# A nanobody against a Pseudomonas class II aldolase/adducin domain protein

A helix surface rich in alanine gives a binder little to grip, and the polar groups around it are costly to bury without hydrogen-bond partners. This is the problem posed by a site of helices and adjoining loops on the class II aldolase/adducin N-terminal domain-containing protein from Pseudomonas. All structures here, and all judgments of whether a replacement strengthens, weakens or preserves binding, are computed rather than measured.

Target sequence: MHEELLQAAARLTTKGFFQQSGDSLSLLQPGSGLMLLLQQGGEVQQVALERPTDNLSRLHAEVYRLRGDVGAVATLSSRWSLQLGELGEAMPAVFDEQARHIGRSWAPATAQQLPALLAAGGNAGLVDGHLLALGVTRNRMLFNAELFEKCAMAYVLARLGGGRVRQVPWWVRLIAGRRLLKDQANAAASHAFGQPAAELGAY

Starting nanobody: QVQLQESGGGLVQPGGSLRLSCAASGSTEFITLLGWYRQAPGKQREPVAISAIGGFTRYAEPVKGRFTISRDNAQNKVYLQMNSLKPEDTAVYYCWLSRIGSTYKSWGQGTQVTVSS

Computed backbone of the complex, before any changes:
């Protein structure tokens, strides 16, 4: 797990996602009440979920408390996600994969709003000026962060062109959302037995 | 609020079988996980079997192949069929449910299962 966290940080750094104060990554250690946490500029720390040590570790711990399906959490500063935050709106689901893997978006929010935001089941969006990205596994969290960034770029560029952007049809979002919920429920069941969630197949 | 009531516990000989039942009352349409936990004397409460929305099931290693969780959505009931019971299965069994994206959890009162000669 330590090595997996460092590999994720290296990948996100190469992509320009993990570079500013407030950027962070964590992996849940299922069944232990612990997470491994890496903050930008720091070292990997083992943190008890019931005793977070600062505001950022408290945010990660709160996500794990609110979402039993989540096995990995990131706060990131990727370019198009931050540009999307300047629009002040929730990004619509313009691509099927967005609905299938990220779920419902939210408008830029604060950490105090996390309970309401996460209850809707979404896996990525702006919180306190950073991209919050969640996954049932490390690889799913990485995928969701990168997917959100790609969707944000497409959306922001379409908006700069003066166009309106249409959501995918509601029945697509409903079907995709039910499939996502099944994946999340499976992951939560695994975590209840102190086991990591299975890595989902490649896309 | 959802209220849970367990039944079906009792005393049984090694190798015997029991079927636990849990009746749920109240609004259950947003519940995504339900199942059974157990607590043996002097031990922590541990998961036994969990059924997730969409039919996914998980079992603790010691009970795999012997226990089967099932649900009757029409009657708002969940069952635990326990076969080939062993003395180490002796515990209070609790019905449990939860919802993804929420801290909502509900527990039943528990039903005693004792496996002894």
């Amino acid at each position: 797990m330590h090595e997996e966290l460092l590999q994720a940080a290296a990948r996100l750094t190469t992509k320009g996602f993990f570079q500013q104060s407030g950027d962070s990554l964590s992996l849940l250690q299922p069944g232990s009440g612990l997470m491994l946490l890496l903050q930008q500029g720091g070292e990997v720390q083992q943190v008890a979920l019931e005793r977070p040590t600062d505001n950022l570790s408290r945010l990660h711990a709160e996500v794990y408390r609110l979402r039993g399906d989540v096995g990995a959490v990131a706060t990131l500063s990727s370019r198009w996600s931050l540009q999307l935050g300047e629009l002040g709106e929730a990004m619509p689901a313009v691509f099927d994969e967005q609905a299938r893997h990220i779920g419902r978006s939210w408008a830029p929010a604060t950490a105090q709003q996390l309970p309401a935001l996460l209850a809707a089941g979404g896996n990525a969006g702006l919180v306190d000026g950073h991209l919050l990205a969640l996954g049932v596994t490390r690889n799913r969290m990485l995928f969701n962060a990168e997917l959100f960034e790609k969707c944000a770029m497409a959306y922001v560029l379409a908006r700069l062109g003066g166009g309106r952007v249409r959501q995918v049809p509601w029945w697509v979002r409903l079907i995709a959302g039910r499939r996502l919920l099944k994946d999340q429920a499976n992951a939560a069941a695994s975590h209840a037995f102190g086991q990591p969630a299975a890595e989902l197949g490649a896309y | 609020q959802v209220q849970l009531q367990e039944s079906g516990g009792g005393l049984v000989q090694p190798g015997g079988s029991l079927r636990l039942s849990c009746a749920a009352s109240g609004s259950t349409e947003f519940i995504t996980l339900l199942g059974w936990y157990r607590q043996a004397p002097g031990k922590q409460r541990e998961p036994v079997a969990i059924s997730a929305i969409g039919g996914f099931t998980r079992y603790a290693e010691p009970v795999k192949g012997r226990f089967t969780i099932s649900r009757d959505n029409a009657q708002n009931k969940v069952y635990l069929q326990m076969n080939s019971l062993k003395p180490e299965d002796t515990a209070v069994y609790y019905c449990w449910l939860s919802r993804i994206g929420s801290t909502y959890k509900s527990w039943g009162q528990g039903t005693q299962v004792t496996v002894s000669s």

Numbering is sequential along each chain and follows no antibody scheme. In the starting model, the binder's CDR1 and CDR2 lie along the target helix from Leu181 to Phe193, while CDR3 touches that helix and reaches the backbone of target Leu66. Each variant is made from the running best, initially this design.

## CDR1 and CDR2 along the helix

The replacement Tyr59Asn, in CDR2, is predicted to impair binding severely. The tyrosine only grazes target Phe193, and the variant cannot be placed reliably on the target. So slight a contact does not explain so large a loss.

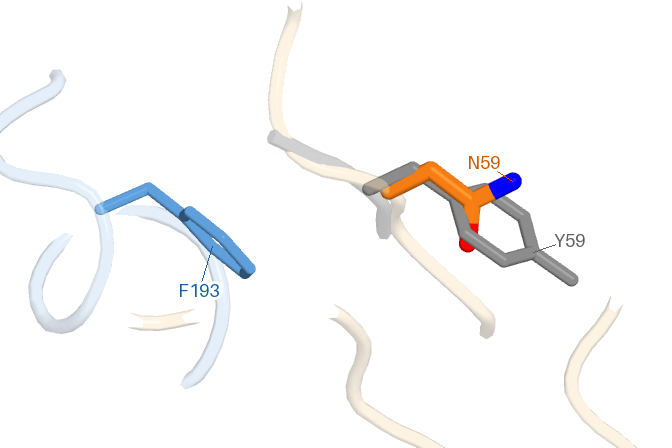
Tyr59Asn beside target Phe193, with the variant laid onto the earlier pose; the old side chain is gray, the new one orange and target residues blue. In every panel, a dashed line is a polar contact in that particular model; a bond that most other predictions lack is treated as absent in the text.

With Ala52Arg, also in CDR2, predicted affinity is far lower than for the starting design. The alanine rests against target Ala185, whereas the arginine variant has no dependable pose. A long, charged side chain probably cannot be accommodated so close to the helix.

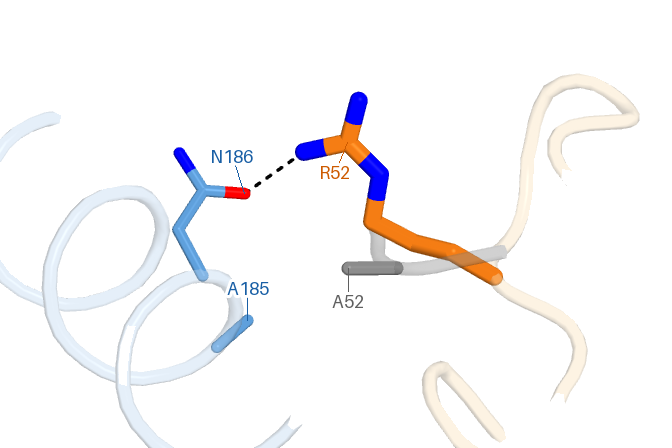
Ala52Arg with target Ala185 and Asn186.

In CDR1, Leu33Tyr is computed to be strongly unfavorable. The leucine also lies against target Ala185, and with tyrosine the binding mode becomes uncertain. The rigid phenol ring may be too large for this space.

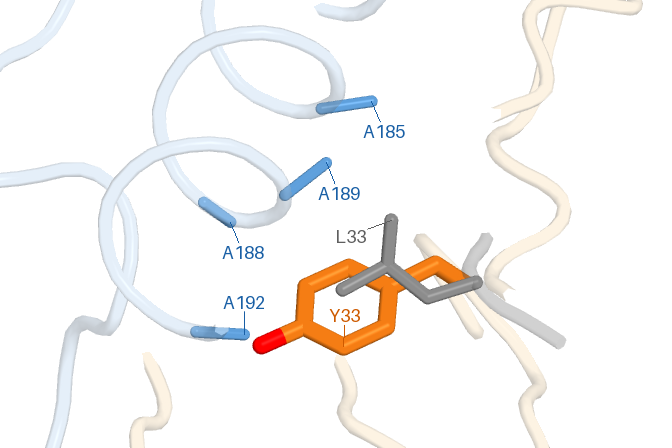
Leu33Tyr with target Ala185, Ala188, Ala189 and Ala192.

The Ala52Pro variant is predicted to bind much more tightly and becomes the running best. Proline keeps the contact with target Ala185 and extends it to Asn186 and Ala189. Its compact ring plausibly fills the shallow space over the alanines, and it may also stiffen CDR2.

Neighboring binder residues adjust. Ile50 gains target Ala189, while Phe56 loses its packing against Asn186 and Ala189. Binder Arg58 adds a hydrogen bond to Asn186 and shifts its packing from Ser190 to Ala189.

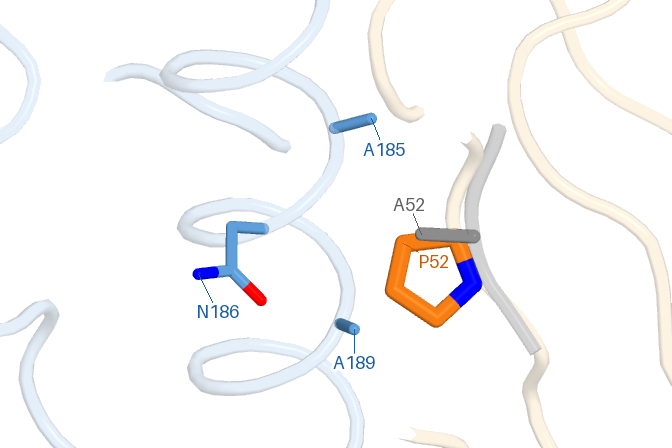
Ala52Pro with target Ala185, Asn186 and Ala189.

On the proline-containing design, Leu33Phe is expected to hurt badly. The leucine's contact with target Ala185 gives way to a complex that cannot be modelled with confidence. Since phenylalanine lacks tyrosine's hydroxyl, the aromatic ring is the likelier problem in both variants. Leucine stays.

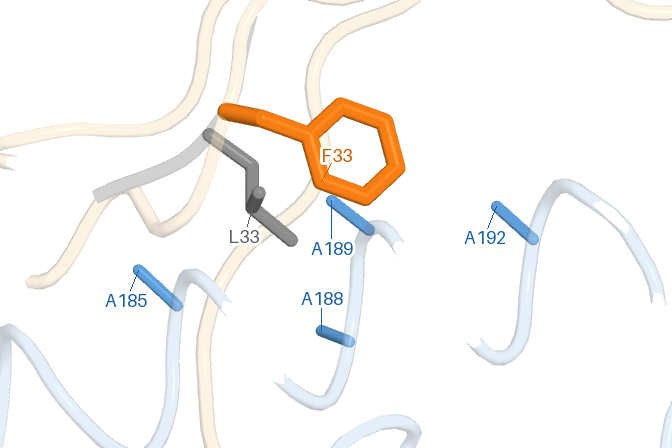
Leu33Phe with target Ala185, Ala188, Ala189 and Ala192.

## CDR3 at the target loops, and neighboring helix contacts

Gly101His, in CDR3, is predicted to improve binding and is carried forward. Glycine has no lasting contact, but histidine lies against target Arg67, Ala119 and Gly121 and hydrogen-bonds to Gln184. Imidazole offers both a flat face and polar nitrogens, which seems to suit this junction of loops and helix.

Next to it, binder Ile100 gains a backbone hydrogen bond with target Gly68 and contact with Ala185, while leaving Arg67 and Leu181. Binder Leu33 also reaches target Ala189, so some of the benefit may be indirect.

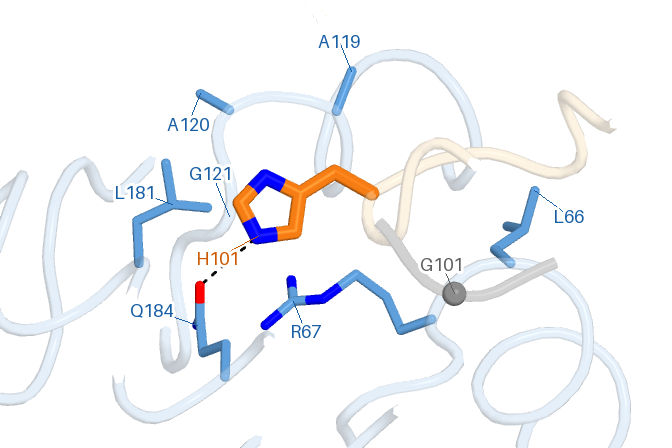
Gly101His, with the old binder laid onto the new pose, among target residues including Arg67, Ala119, Gly121 and Gln184.

Combining Thr32Ile, Gly54Gln, Ile100Leu and Ser102Val gives a far lower predicted affinity, and none is kept. Binder Ile32 adds target Ala185 to the threonine's contact with Leu181. Binder Gln54 settles against Lys182, which the glycine only brushes, and Val102 retains the backbone bond to target Leu66.

Binder Leu100, however, loses the Gly68 bond and the packing against Ala185 and Ala188, touching only target Asp69 and Gln184. Binder His101 loses Arg67 and its bond to Gln184, and Pro52 loses Asn186. A disturbed CDR3 is a reasonable explanation, but no single replacement can be blamed.

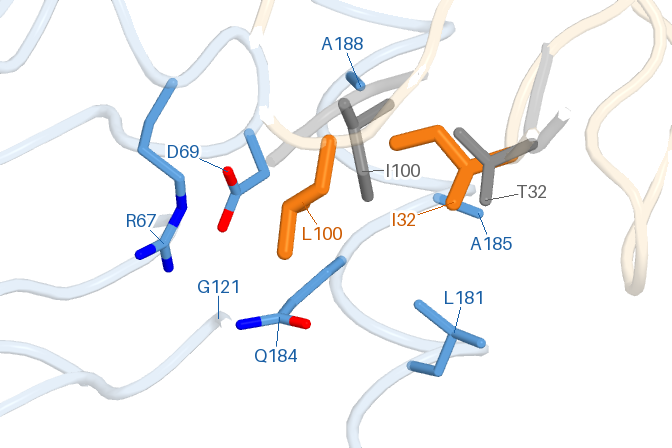
Ile100Leu and Thr32Ile with target residues including Asp69, Leu181, Gln184 and Ala185.

Ile50Phe, in CDR2, is computed to be highly unfavorable. The ring keeps the isoleucine's contacts with target Ala189 and Phe193 and adds Ala192. Binder Phe56 gains a backbone hydrogen bond to Asn186, and framework Ala60 meets Phe193. These gains do not explain the outcome, although strain from the larger ring is possible. Isoleucine is retained.

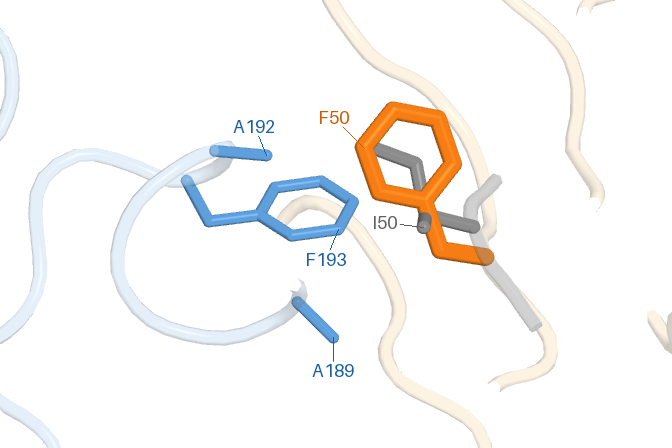
Ile50Phe with target Ala189, Ala192 and Phe193.

Ile100Val leaves predicted affinity about the same, so the running best stands. Valine touches target Asp69 and Gln184, without the isoleucine's Gly68 bond or its contacts with Ala185 and Ala188. Leucine shows the same pattern in the combined variant, so those losses alone are unlikely to account for that variant's decline.

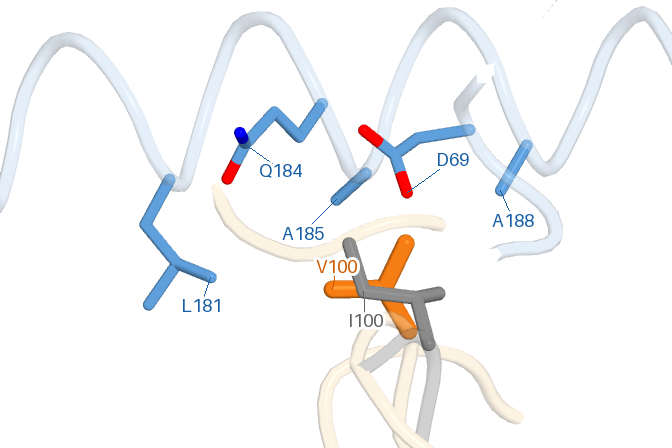
Ile100Val with target Asp69, Leu181, Gln184, Ala185 and Ala188.

## CDR2 around target Asn186

Together, Phe30Ile, Phe56Ser, Thr57Gln and Arg58Phe are computed to be favorable, and all four enter the running best. Binder positions 30 and 57 make no persistent contact before or after. Ser56 hydrogen-bonds to target Asn186, which the former phenylalanine only skims.

At binder position 58, arginine's hydrogen bonds to target Asn186 and Ser190 give way to a ring that lies across both residues and still covers Ala189 and Phe193. Binder Ala60 gains Phe193, while Leu33 loses Ala189. Serine may satisfy the target's amide while phenylalanine covers the flat surface beside it, but their contributions are not isolated.

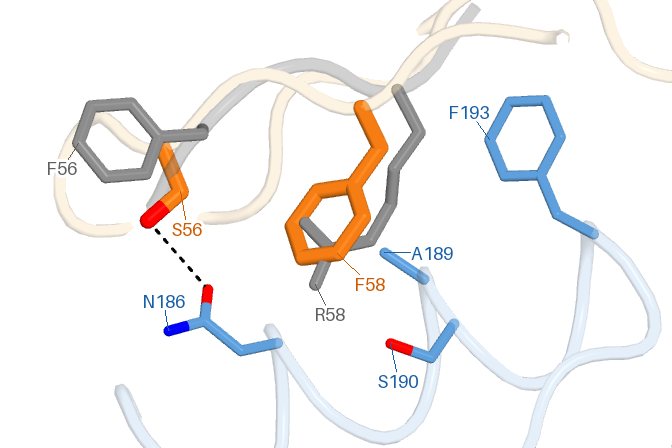
Arg58Phe and Phe56Ser with target Asn186, Ala189, Ser190 and Phe193.

The Pro52Gln variant is predicted to bind far more weakly, so proline remains. Glutamine keeps target Ala185 and hydrogen-bonds to the backbone of Lys182, and binder Ile100 gains Leu181. However, the proline's contacts with Asn186 and Ala189 disappear. Taken with the arginine result, this suggests that a compact fit matters more here than polar reach.

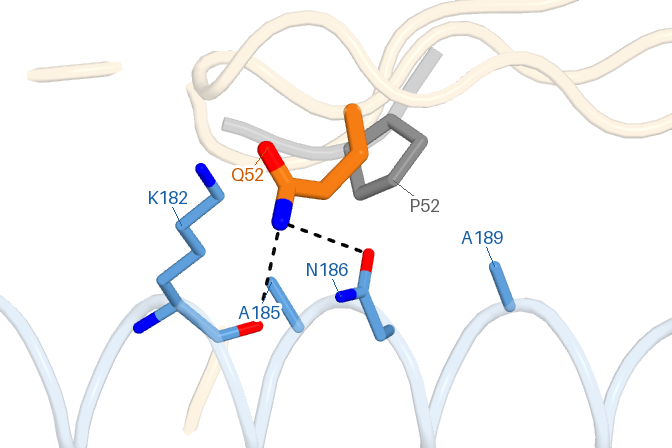
Pro52Gln with target Lys182, Ala185, Asn186 and Ala189.

## The flanks at target Leu66 and Phe193

Ile100Val, made in the updated running best, is computed to be roughly neutral and is not adopted. Valine again keeps target Gln184 and trades Gly68, Ala185 and Ala188 for Asp69. Binder His101 gains packing against Gln184, while Ser102 loses its backbone bond to target Leu66. CDR3 appears to tolerate some rearrangement.

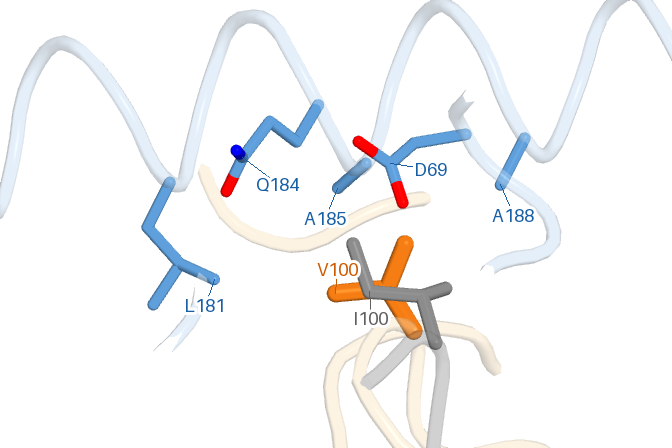
Ile100Val beside target Asp69, Leu181, Gln184, Ala185 and Ala188.

The set Phe58Met, Ile100Met, Ser102Trp and Thr103Tyr is expected to hurt greatly and is dropped. Binder Met58 keeps the ring's other contacts but loses target Asn186, as does the Ser56 hydrogen bond. Met100 gives up the isoleucine's helix contacts and Gly68 bond, and merely brushes target Ala119.

Binder Trp102 exchanges the Leu66 backbone bond for packing against Arg67 and Gly68. Tyr103 keeps target Leu66 but trades Arg65 for Pro115, and binder Ile30 gains Leu181. The bulkier CDR3 may sit poorly against the loops, though its effect cannot be separated from the CDR2 change.

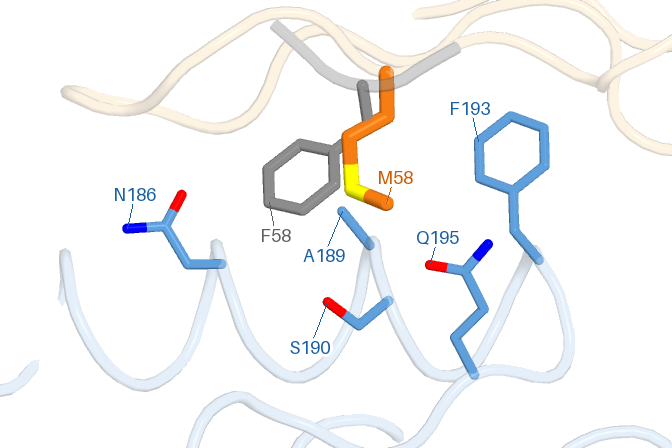
Phe58Met with target Asn186, Ala189, Ser190, Phe193 and Gln195.

With Tyr59Glu, predicted binding is essentially unchanged, and tyrosine stays. Both side chains make only glancing contact with target Phe193, so an aromatic ring seems unnecessary in this design. The earlier loss with asparagine may be specific to that residue or to the starting background; the contacts do not settle it.

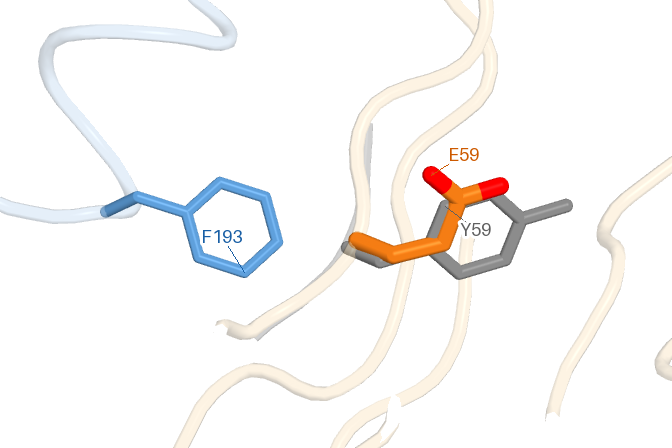
Tyr59Glu beside target Phe193.

Thr103Ser, in CDR3, is expected neither to help nor to hurt appreciably, and threonine is kept. Threonine rests against target Arg65 and Leu66. Serine loses Leu66 but keeps Arg65 and adds a hydrogen bond to it, which may offset the lost packing.

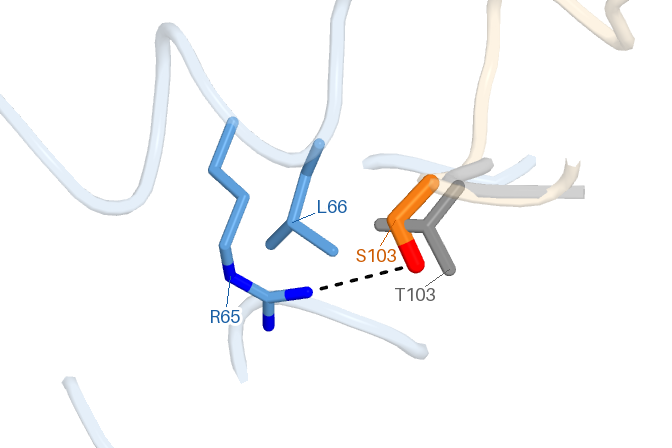
Thr103Ser with target Arg65 and Leu66.

## The whole interface

The overall best design is: QVQLQESGGGLVQPGGSLRLSCAASGSTEIITLLGWYRQAPGKQREPVAISPIGGSQFYAEPVKGRFTISRDNAQNKVYLQMNSLKPEDTAVYYCWLSRIHSTYKSWGQGTQVTVSS

It carries Phe30Ile, Ala52Pro, Phe56Ser, Thr57Gln, Arg58Phe and Gly101His. Its predicted affinity is far higher than that of the starting nanobody, and its interface is modelled with confidence.

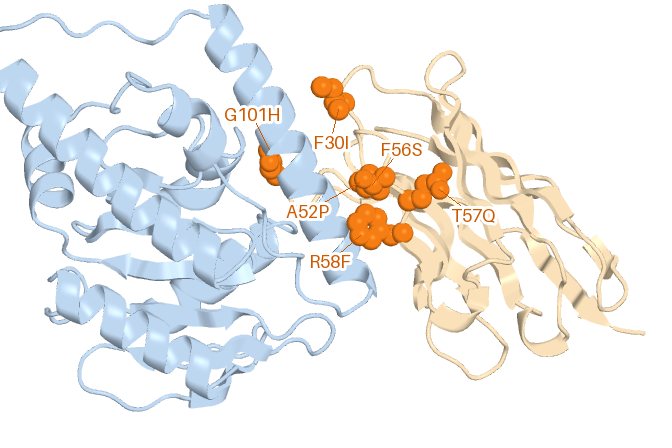
The whole final complex, with the target pale blue, the binder pale orange and side chains that differ from the start as orange spheres.

Over the target's Ala185 and Ala189, the predictions favor compact, nonaromatic, nonpolar side chains: binder Leu33, Ile50 and Pro52. Binder Thr32 and Ile53 cover Leu181 at one end of the helix, and framework Pro47 and Ala60 meet Phe193 at the other. Around target Asn186, a small hydrogen-bonding residue at 56 and an aromatic ring at 58 are favored, though only as part of a group of replacements.

Where the target's loops meet the helix, the predictions favor histidine at binder position 101, which both packs and hydrogen-bonds. Position 100 accepts the beta-branched isoleucine or valine, and position 103 accepts threonine or serine.

The predictions argue against aromatic rings at 33 and 50, long polar side chains at 52 and, at least in the starting design, asparagine at 59. With less certainty, they also discourage making several CDR3 residues bulkier at once.